# Mutations in an antibody Fv designed against a HicA family toxin

The target was a HicA family toxin, the toxic partner in a type II toxin-antitoxin system. The site combined the end of a helix, the loop following it and a neighbouring turn between two strands. All structures and outcomes here were computed by a structure prediction model rather than measured, and real binding may differ.

Target sequence: MSYRDVARKLATLGCREVPRKGGGSHRKWLNPASGQSTVVPDWGSKDLKTGTVRGVVKQLGLSQIDFDAA

Starting Fv: VH: QITLKESGPTLVKPTQTLTLTCTFSGFSVSAGGLLASWIRQPPGKALEWLALISAIDQKRNNPSLKSRLTVTKDTSKNQVVLTMTNMDPVDTATYYCARTTNSGYFDYWGQGTLVTVSS VL: DIQMTQSPSSLSTSVGDRVTITCRASQGISNYLAWYQQKPGKAPKLLIYEASKLQSGVASRFSGSGSGTDFTFTISSLQPEDVATYFCQQDLTGLSTFGQGTKLEIK

Here is the predicted structure of the unmutated complex.
């Protein structure tokens, strides 16, 4: 699952990317419902590691079941 | 057809606790992506967001009121409940419940209920 | 706390006129801004979300623009049924704040 795939699912679940100044391959995402945020690696078309994706879901306070279904 | 309706007392005395209930029809309070919020509007004044609850019981309160507010969900009755402690005349307002899905913009509102706080 | 400053506070104009209302955020909110219409005794109605997107079922004479801190709401040709108070709302983090409103009347 690439960054684009993760970002689409996060947006479907009501999360949003918060713009940041500065470089790097990481994008900041926020879940308004929980107030929690995390960074998500943007490696283009390369798949993110399963553990990284699970960590993002947990750090945003999302349901893994809802994320997988999105 | 999605509707929301507030219910509860219209008059409370200072120091009393207000409990308001929002009943959803046509949409489940457990549906994925649900955010329900309570919002109030004092007469002639701006809207003030109070609290939210998600389908998975995540909750946030307005920081200026957070110790006074409790929001809960009753899935069996398809309801969201606001409790606000230590009411004061400055809390006189129309209280709305509202729904968002995935965005934080309130696309459905209840009709509102005026709560007057007076001796 | 993100403050929303709305201008003007009231406006009186004629049917068919172009109406412009502005909101300024005290800090950058990207495009996380909405516009609402509220008629006396009624709940607010969502018109515009994500600064510029028209809500389903809303007339095309309503539009919004802007990003960052400065946002504009426009009614291209005012109709009699548009008499209302208009509010902006920011929701950058889920802790929503609202503008004080613009009361729109017809001359």
């Amino acid at each position: 699952m690439s960054y684009r795939d993760v970002a689409r699912k996060l947006a479907t679940l009501g999360c949003r990317e918060v713009p940041r100044k500065g470089g790097g391959s990481h994008r900041k995402w926020l879940n308004p419902a929980s107030g929690q945020s995390t960074v998500v690696p943007d490696w283009g078309s390369k798949d993110l590691k399963t553990g990284t994706v699970r960590g993002v879901v947990k750090q945003l306070g999302l349901s893994q079941i809802d994320f997988d279904a999105a | 057809q999605i509707t929301l309706k507030e219910s509860g007392p219209t008059l409370v005395k200072p120091t009393q606790t207000l409990t308001l209930t929002c009943t959803f029809s046509g949409f489940s309070v457990s549906a994925g992506g649900l955010l329900a919020s309570w919002i109030r509007q004092p007469p002639g004044k701006a809207l003030e967001w109070l609290a939210l609850i998600s389908a998975i019981d995540q909750k946030r309160n307005n920081p200026s009121l957070k110790s006074r507010l409790t929001v809960t969900k009753d899935t069996s009755k398809n309801q969201v409940v606001l409790t606000m402690t230590n009411m004061d005349p400055v809390d006189t307002a129309t209280y709305y419940c509202a729904r968002t899905t995935n965005s934080g913009y309130f696309d459905y509102w209840g009709q509102g209920t005026l709560v007057t706080v007076s001796s | 706390d993100i403050q929303m400053t709305q201008s003007p506070s009231s406006l009186s104009t004629s049917v068919g006129d172009r109406v412009t209302i502005t909101c300024r955020a005290s800090q950058g909110i990207s495009n996380y801004l909405a516009w609402y219409q509220q008629k006396p005794g009624k709940a607010p109605k969502l018109l515009i979300y994500e600064a510029s997107k028209l809500q389903s079922g809303v007339a095309s004479r309503f539009s919004g623009s802007g990003s960052g801190t400065d946002f504009t709401f426009t009614i291209s040709s005012l109709q009699p049924e548009d008499v209302a108070t208009y509010f902006c709302q920011q929701d950058l983090t889920g802790l929503s704040t609202f503008g004080q409103g613009t009361k729109l009347e017809i001359k």

Binder residues carry H: for the heavy chain or L: for the light chain, and residues without a prefix belong to the target. Numbering is sequential along each chain, not by an antibody scheme.

In the starting model, H:Leu35, H:Leu52, H:Gln58 and H:Arg60 gathered around the target's turn from Pro32 to Gly35, while H:Asn102 lay against Thr12, Leu13 and Gly14. Arg16 formed a salt bridge with L:Asp91, hydrogen-bonded to the backbones of that residue and H:Ser103, and rested against L:Tyr32. Each candidate was compared with its parent, the best design up to that point.

1. L:Leu92Phe was predicted to be damaging. The leucine, in CDR-L3, had only grazed Arg16 and Leu30, and with phenylalanine the model found no reliable binding arrangement. The rigid ring may have fitted poorly beside the L:Asp91 salt bridge.

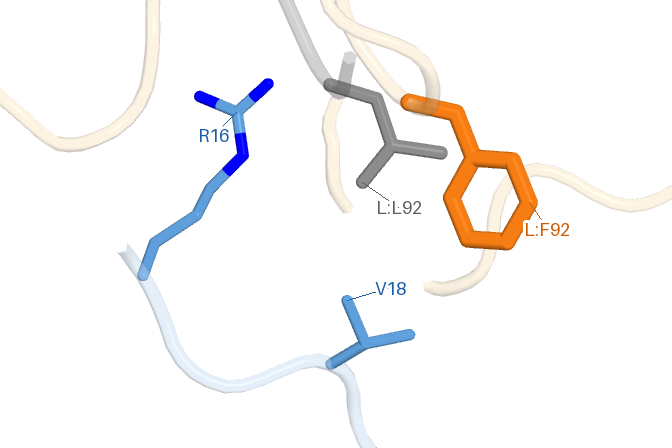
L:Leu92Phe is shown with the old side chain in gray, the new one in orange and target residues Arg16 and Val18 in blue. Each close-up shows one of several predicted models, with close polar atoms joined by dashes; some don't hold up in repeat predictions, and the text doesn't count them.

2. H:Gly104Glu, in CDR-H3, came out as damaging in the prediction. The glycine had made marginal contact with Arg16. Although glutamate can pair with arginine, the mutant could not be placed with confidence, perhaps because the loop needed glycine's small size or flexibility.

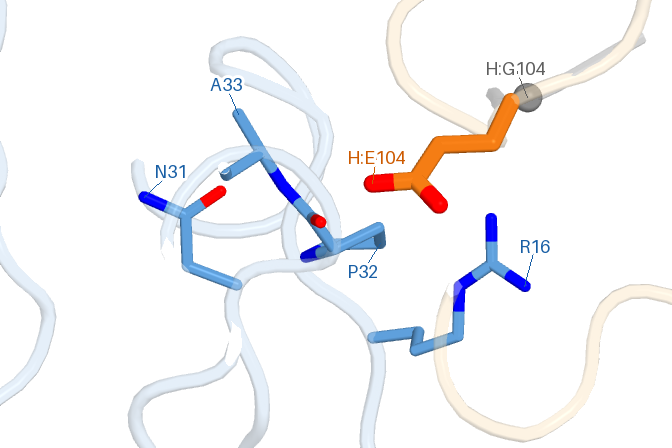
H:Gly104Glu is overlaid on the parent's pose near Arg16, Asn31, Pro32 and Ala33.

3. For L:Leu92Gln, the predicted effect was damaging. Leucine's faint contacts with Arg16 and Leu30 gave way to an uncertain pose. Since an aromatic and a polar replacement both fared worse, leucine's aliphatic shape may have supported the loop.

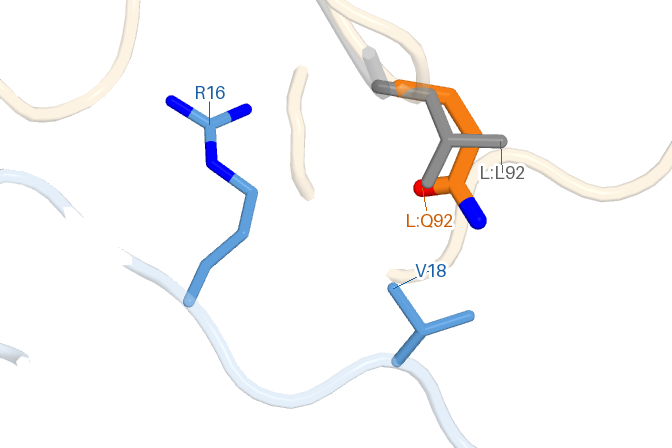
L:Leu92Gln is drawn on the parent's pose beside Arg16 and Val18.

4. The model rated H:Arg60Met as damaging. This CDR-H2 arginine had hydrogen-bonded to the Pro32 backbone and lain along Ala33, Ser34 and Gly35. Methionine offered a long side chain but no hydrogen-bond donor, which may explain why no dependable complex emerged.

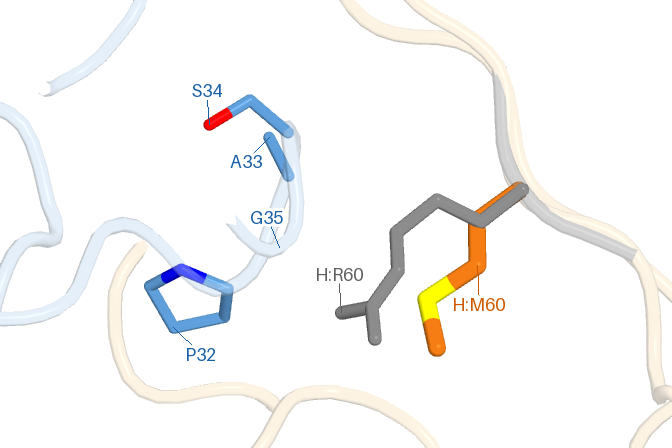
H:Arg60Met is superimposed on the parent's pose with Pro32, Ala33, Ser34 and Gly35.

5. L:Tyr32Asp was predicted to be tolerated, ranking about level with the parent, which was retained. The CDR-L1 tyrosine had leaned on Arg16 and hydrogen-bonded to the Glu17 backbone. Aspartate instead formed salt bridges with Arg54 and Lys58 in a different pose, exchanging one set of contacts for another without a net gain.

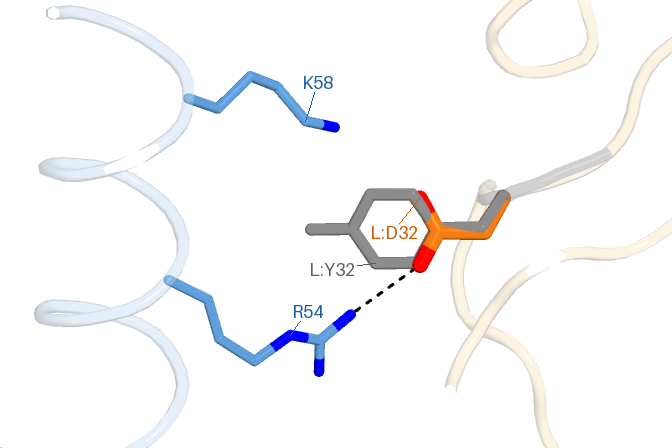
L:Tyr32Asp appears with Arg54 and Lys58, with the parent laid onto the new pose.

6. A damaging effect was predicted for L:Gly94Pro. The CDR-L3 glycine had brushed Pro32, whereas the proline variant had no convincing placement. Proline restricts the backbone and may have excluded a loop shape open to glycine.

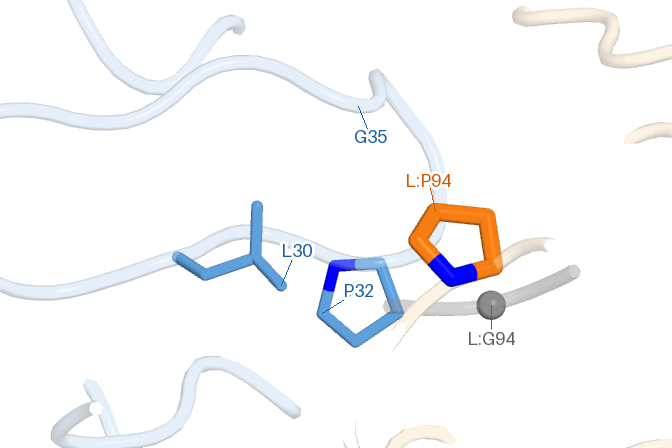
L:Gly94Pro is shown near Leu30, Pro32 and Gly35.

7. H:Arg60Tyr was computed to be damaging. Arginine's hold on the turn from Pro32 to Gly35 was replaced by an unresolved pose. Together with the methionine result, this suggested that bulk alone could not stand in for arginine's reach and charged, hydrogen-bonding tip.

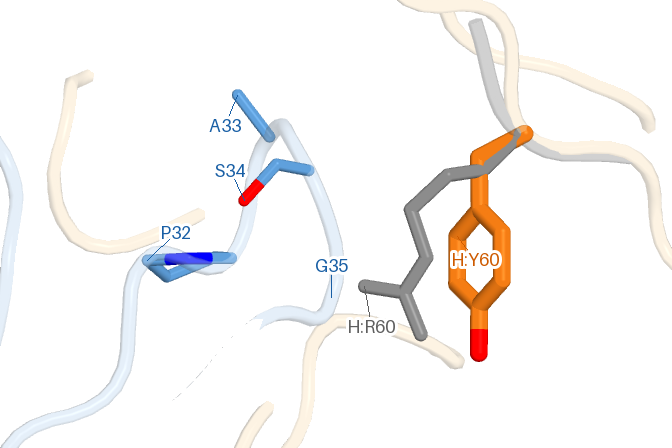
H:Arg60Tyr is placed on the parent's pose alongside Pro32 through Gly35.

8. L:Ser30Asp, in CDR-L1, was predicted to be damaging. Serine had been just within reach of Pro19, and with aspartate the model settled on no clear pose. A negative charge may have been unwelcome there, but so slight a contact did not explain the result.

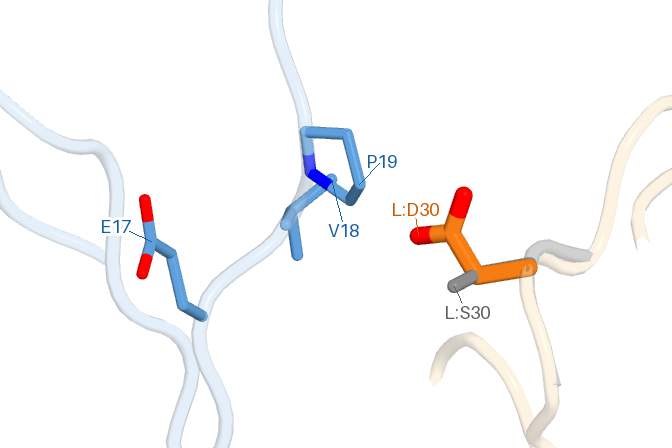
L:Ser30Asp is overlaid on the parent's pose next to Glu17, Val18 and Pro19.

9. H:Ile56Asn was predicted to be advantageous, and this candidate became the parent. The CDR-H2 isoleucine had skimmed Gly61 and Asp66, and asparagine kept only a light touch on Asp66. Elsewhere, H:Gln58 gave up its packing against Ser34 and gained a hydrogen bond to Asn31, while H:Asn102 gained one to the Ala11 backbone. An amide probably suited the acidic neighbour better than a hydrocarbon did, though the benefit may have come through these other bonds.

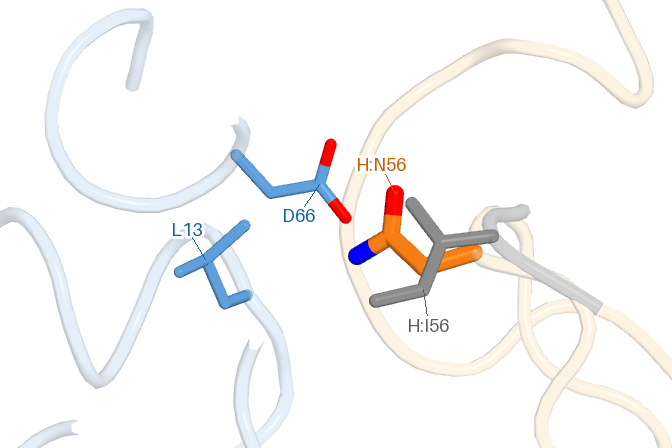
H:Ile56Asn is shown with Leu13 and Asp66, with the parent superimposed on the new pose.

10. The prediction for H:Ser54Phe was severely damaging. This CDR-H2 serine had scarcely met Ala33, and the mutant had no trustworthy pose. A large ring probably crowded the place where the target's turn sat against the heavy chain.

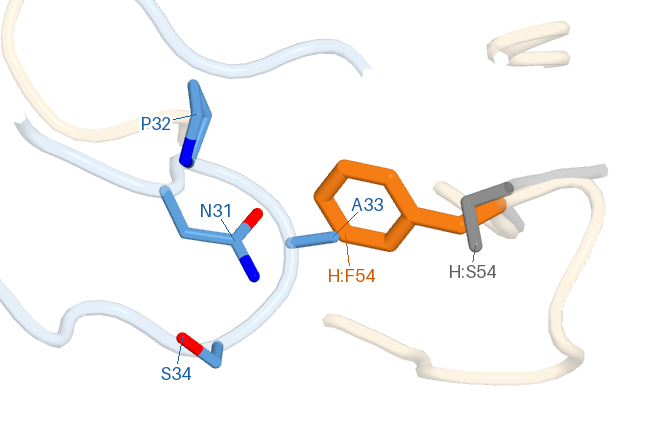
H:Ser54Phe is drawn on the parent's pose with Asn31, Pro32, Ala33 and Ser34.

11. L:Ser30Tyr was advantageous in the model and was carried forward. Serine had packed against Pro19 in the parent, yet tyrosine made no consistent target contact. Instead, H:Leu35 and H:Leu52 gained packing against Pro32, as did H:Asn56 against Leu13. H:Gln58 lost its hydrogen bond to the Gly61 backbone, and H:Asn102 lost its Ala11 bond and Gly14 contact. The benefit therefore seemed indirect, possibly arising from better heavy-chain packing.

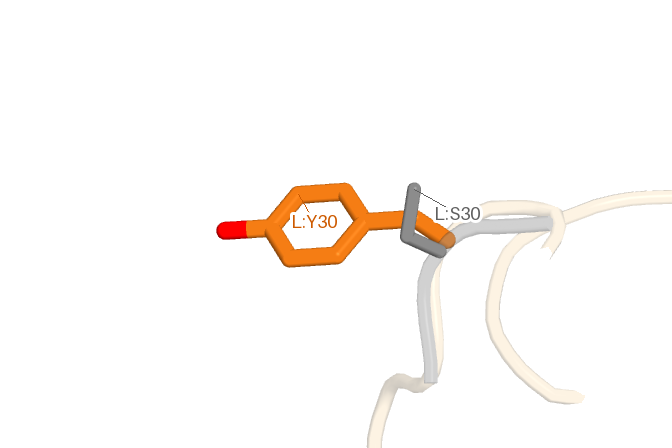
L:Ser30Tyr is shown with the parent laid onto the new pose and no target residue near enough to draw.

12. L:Tyr32Phe was predicted to be damaging. In this parent the tyrosine lay against Val18 and Pro19, and without its hydroxyl the ring met Arg16 and Pro19. H:Asn102 recovered its Ala11 and Gly14 contacts and bonded through its backbone to Arg16. However, the packing on Pro32 and Leu13 gained in candidate 11 disappeared, a loss that may have outweighed the added bonds.

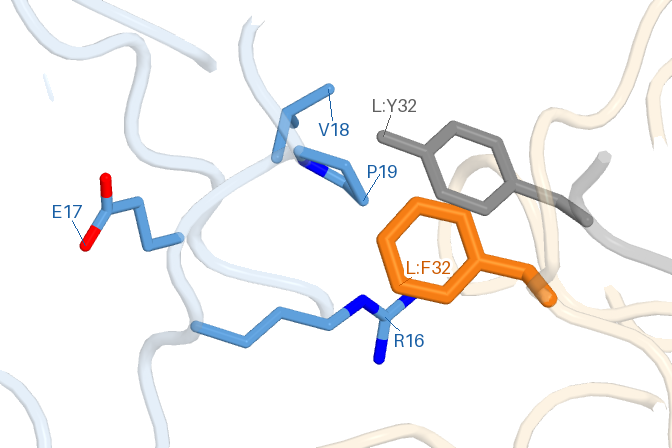
L:Tyr32Phe appears beside Arg16, Glu17, Val18 and Pro19.

13. A strongly advantageous effect was predicted for L:Tyr32Val, which gave the new parent. Valine kept tyrosine's contact with Pro19 but not that with Val18. Meanwhile H:Asn102 packed against Ala11 and gained hydrogen bonds to the backbones of Ala11 and Cys15. A compact nonpolar side chain may have let CDR-H3 seat more closely than either aromatic ring allowed, without favoring another pose as aspartate had.

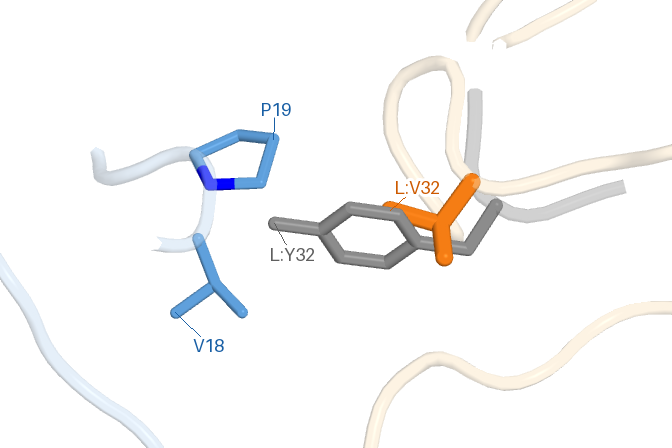
L:Tyr32Val is shown next to Val18 and Pro19.

14. L:Asp91Ser, in CDR-L3, was computed to be severely damaging. Serine preserved the backbone hydrogen bond to Arg16 but could not form the salt bridge, and H:Asn102 lost its packing against Ala11. The size of the setback suggested that the charge pair was a main anchor.

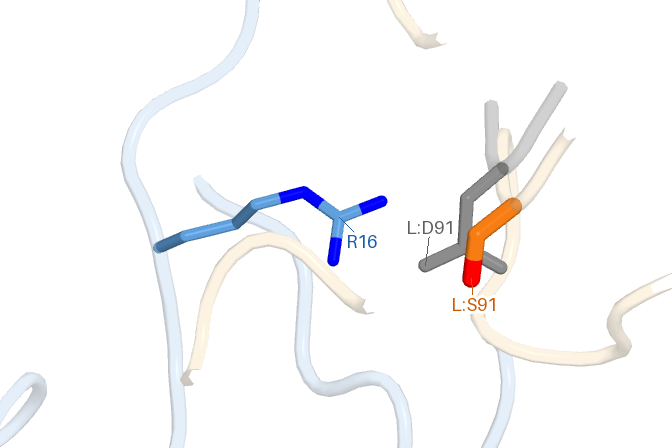
L:Asp91Ser is drawn with Arg16.

15. The model found H:Gly33Val severely damaging. The CDR-H1 glycine had shared a backbone-to-backbone hydrogen bond with Thr12, whereas valine only grazed Ala11 and Thr12. H:Asn102 also lost its Ala11 packing and Cys15 bond, and H:Ser103 its bond to Arg16. The branched side chain probably held the heavy chain away from the helix end.

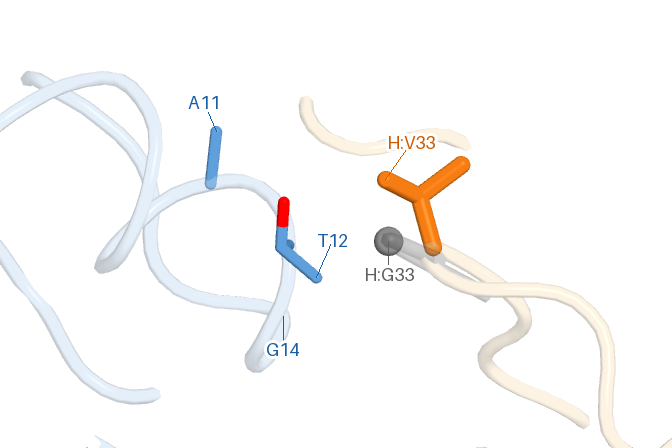
H:Gly33Val appears near Ala11, Thr12 and Gly14.

16. L:Thr93Asp was predicted to be tolerated, with no clear change, so the parent was kept. In that parent the CDR-L3 threonine had only glancing contacts with Leu30, Pro32 and Gly35, and aspartate retained those with Leu30 and Gly35. The position seemed peripheral enough to accept a charge.

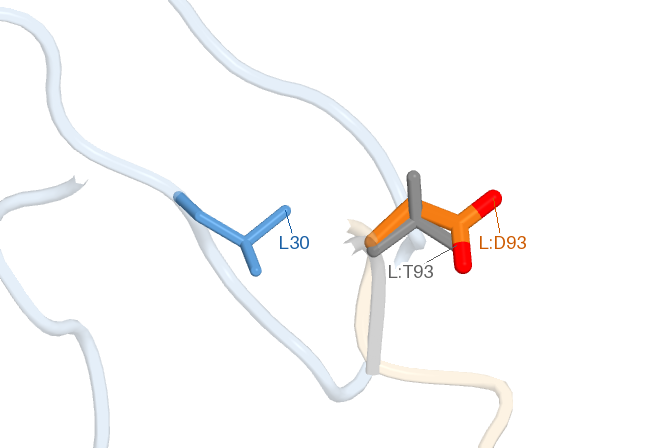
L:Thr93Asp is shown beside Leu30.

The best design overall was candidate 13, carrying H:Ile56Asn + L:Ser30Tyr + L:Tyr32Val. It ranked far above the starting Fv, and its interface was predicted with confidence.

Final Fv: VH: QITLKESGPTLVKPTQTLTLTCTFSGFSVSAGGLLASWIRQPPGKALEWLALISANDQKRNNPSLKSRLTVTKDTSKNQVVLTMTNMDPVDTATYYCARTTNSGYFDYWGQGTLVTVSS VL: DIQMTQSPSSLSTSVGDRVTITCRASQGIYNVLAWYQQKPGKAPKLLIYEASKLQSGVASRFSGSGSGTDFTFTISSLQPEDVATYFCQQDLTGLSTFGQGTKLEIK

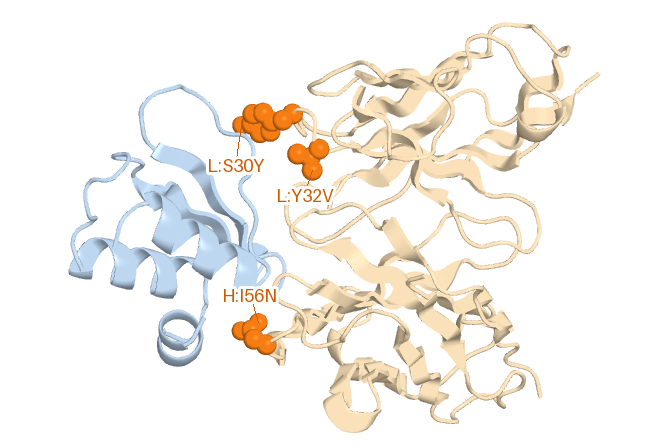
The whole final complex is shown with the target in pale blue, the binder in pale orange and the side chains that differ from the start as orange spheres.

Against this target, the predictions favored a binder that held three neighbouring features. At Arg16, they favored an acidic side chain, L:Asp91, supported by a backbone hydrogen bond from H:Ser103. At the helix end, they favored close backbone approach through H:Gly33 and amide side chains: H:Asn102 bonded to Ala11 and Cys15, H:Gln58 to Leu13 and Asn31, and H:Asn56 to nearby Asp66. At Pro32 and Ala33, they favored nonpolar packing from H:Leu35 and H:Leu52, together with the long hydrogen-bond donor H:Arg60. Beside these, Pro19 was best met by the small, nonpolar L:Val32, with L:Tyr30 resting on Pro19 and Arg20 in the final model.

The predictions argued against removing the charge of L:Asp91, replacing H:Arg60 or L:Leu92, putting a bulky ring in place of H:Ser54, or introducing an acid at light-chain position 30. They also favored keeping H:Gly33, H:Gly104 and L:Gly94, since the one mutation tried at each was damaging in the model, even where the glycine had hardly touched the target.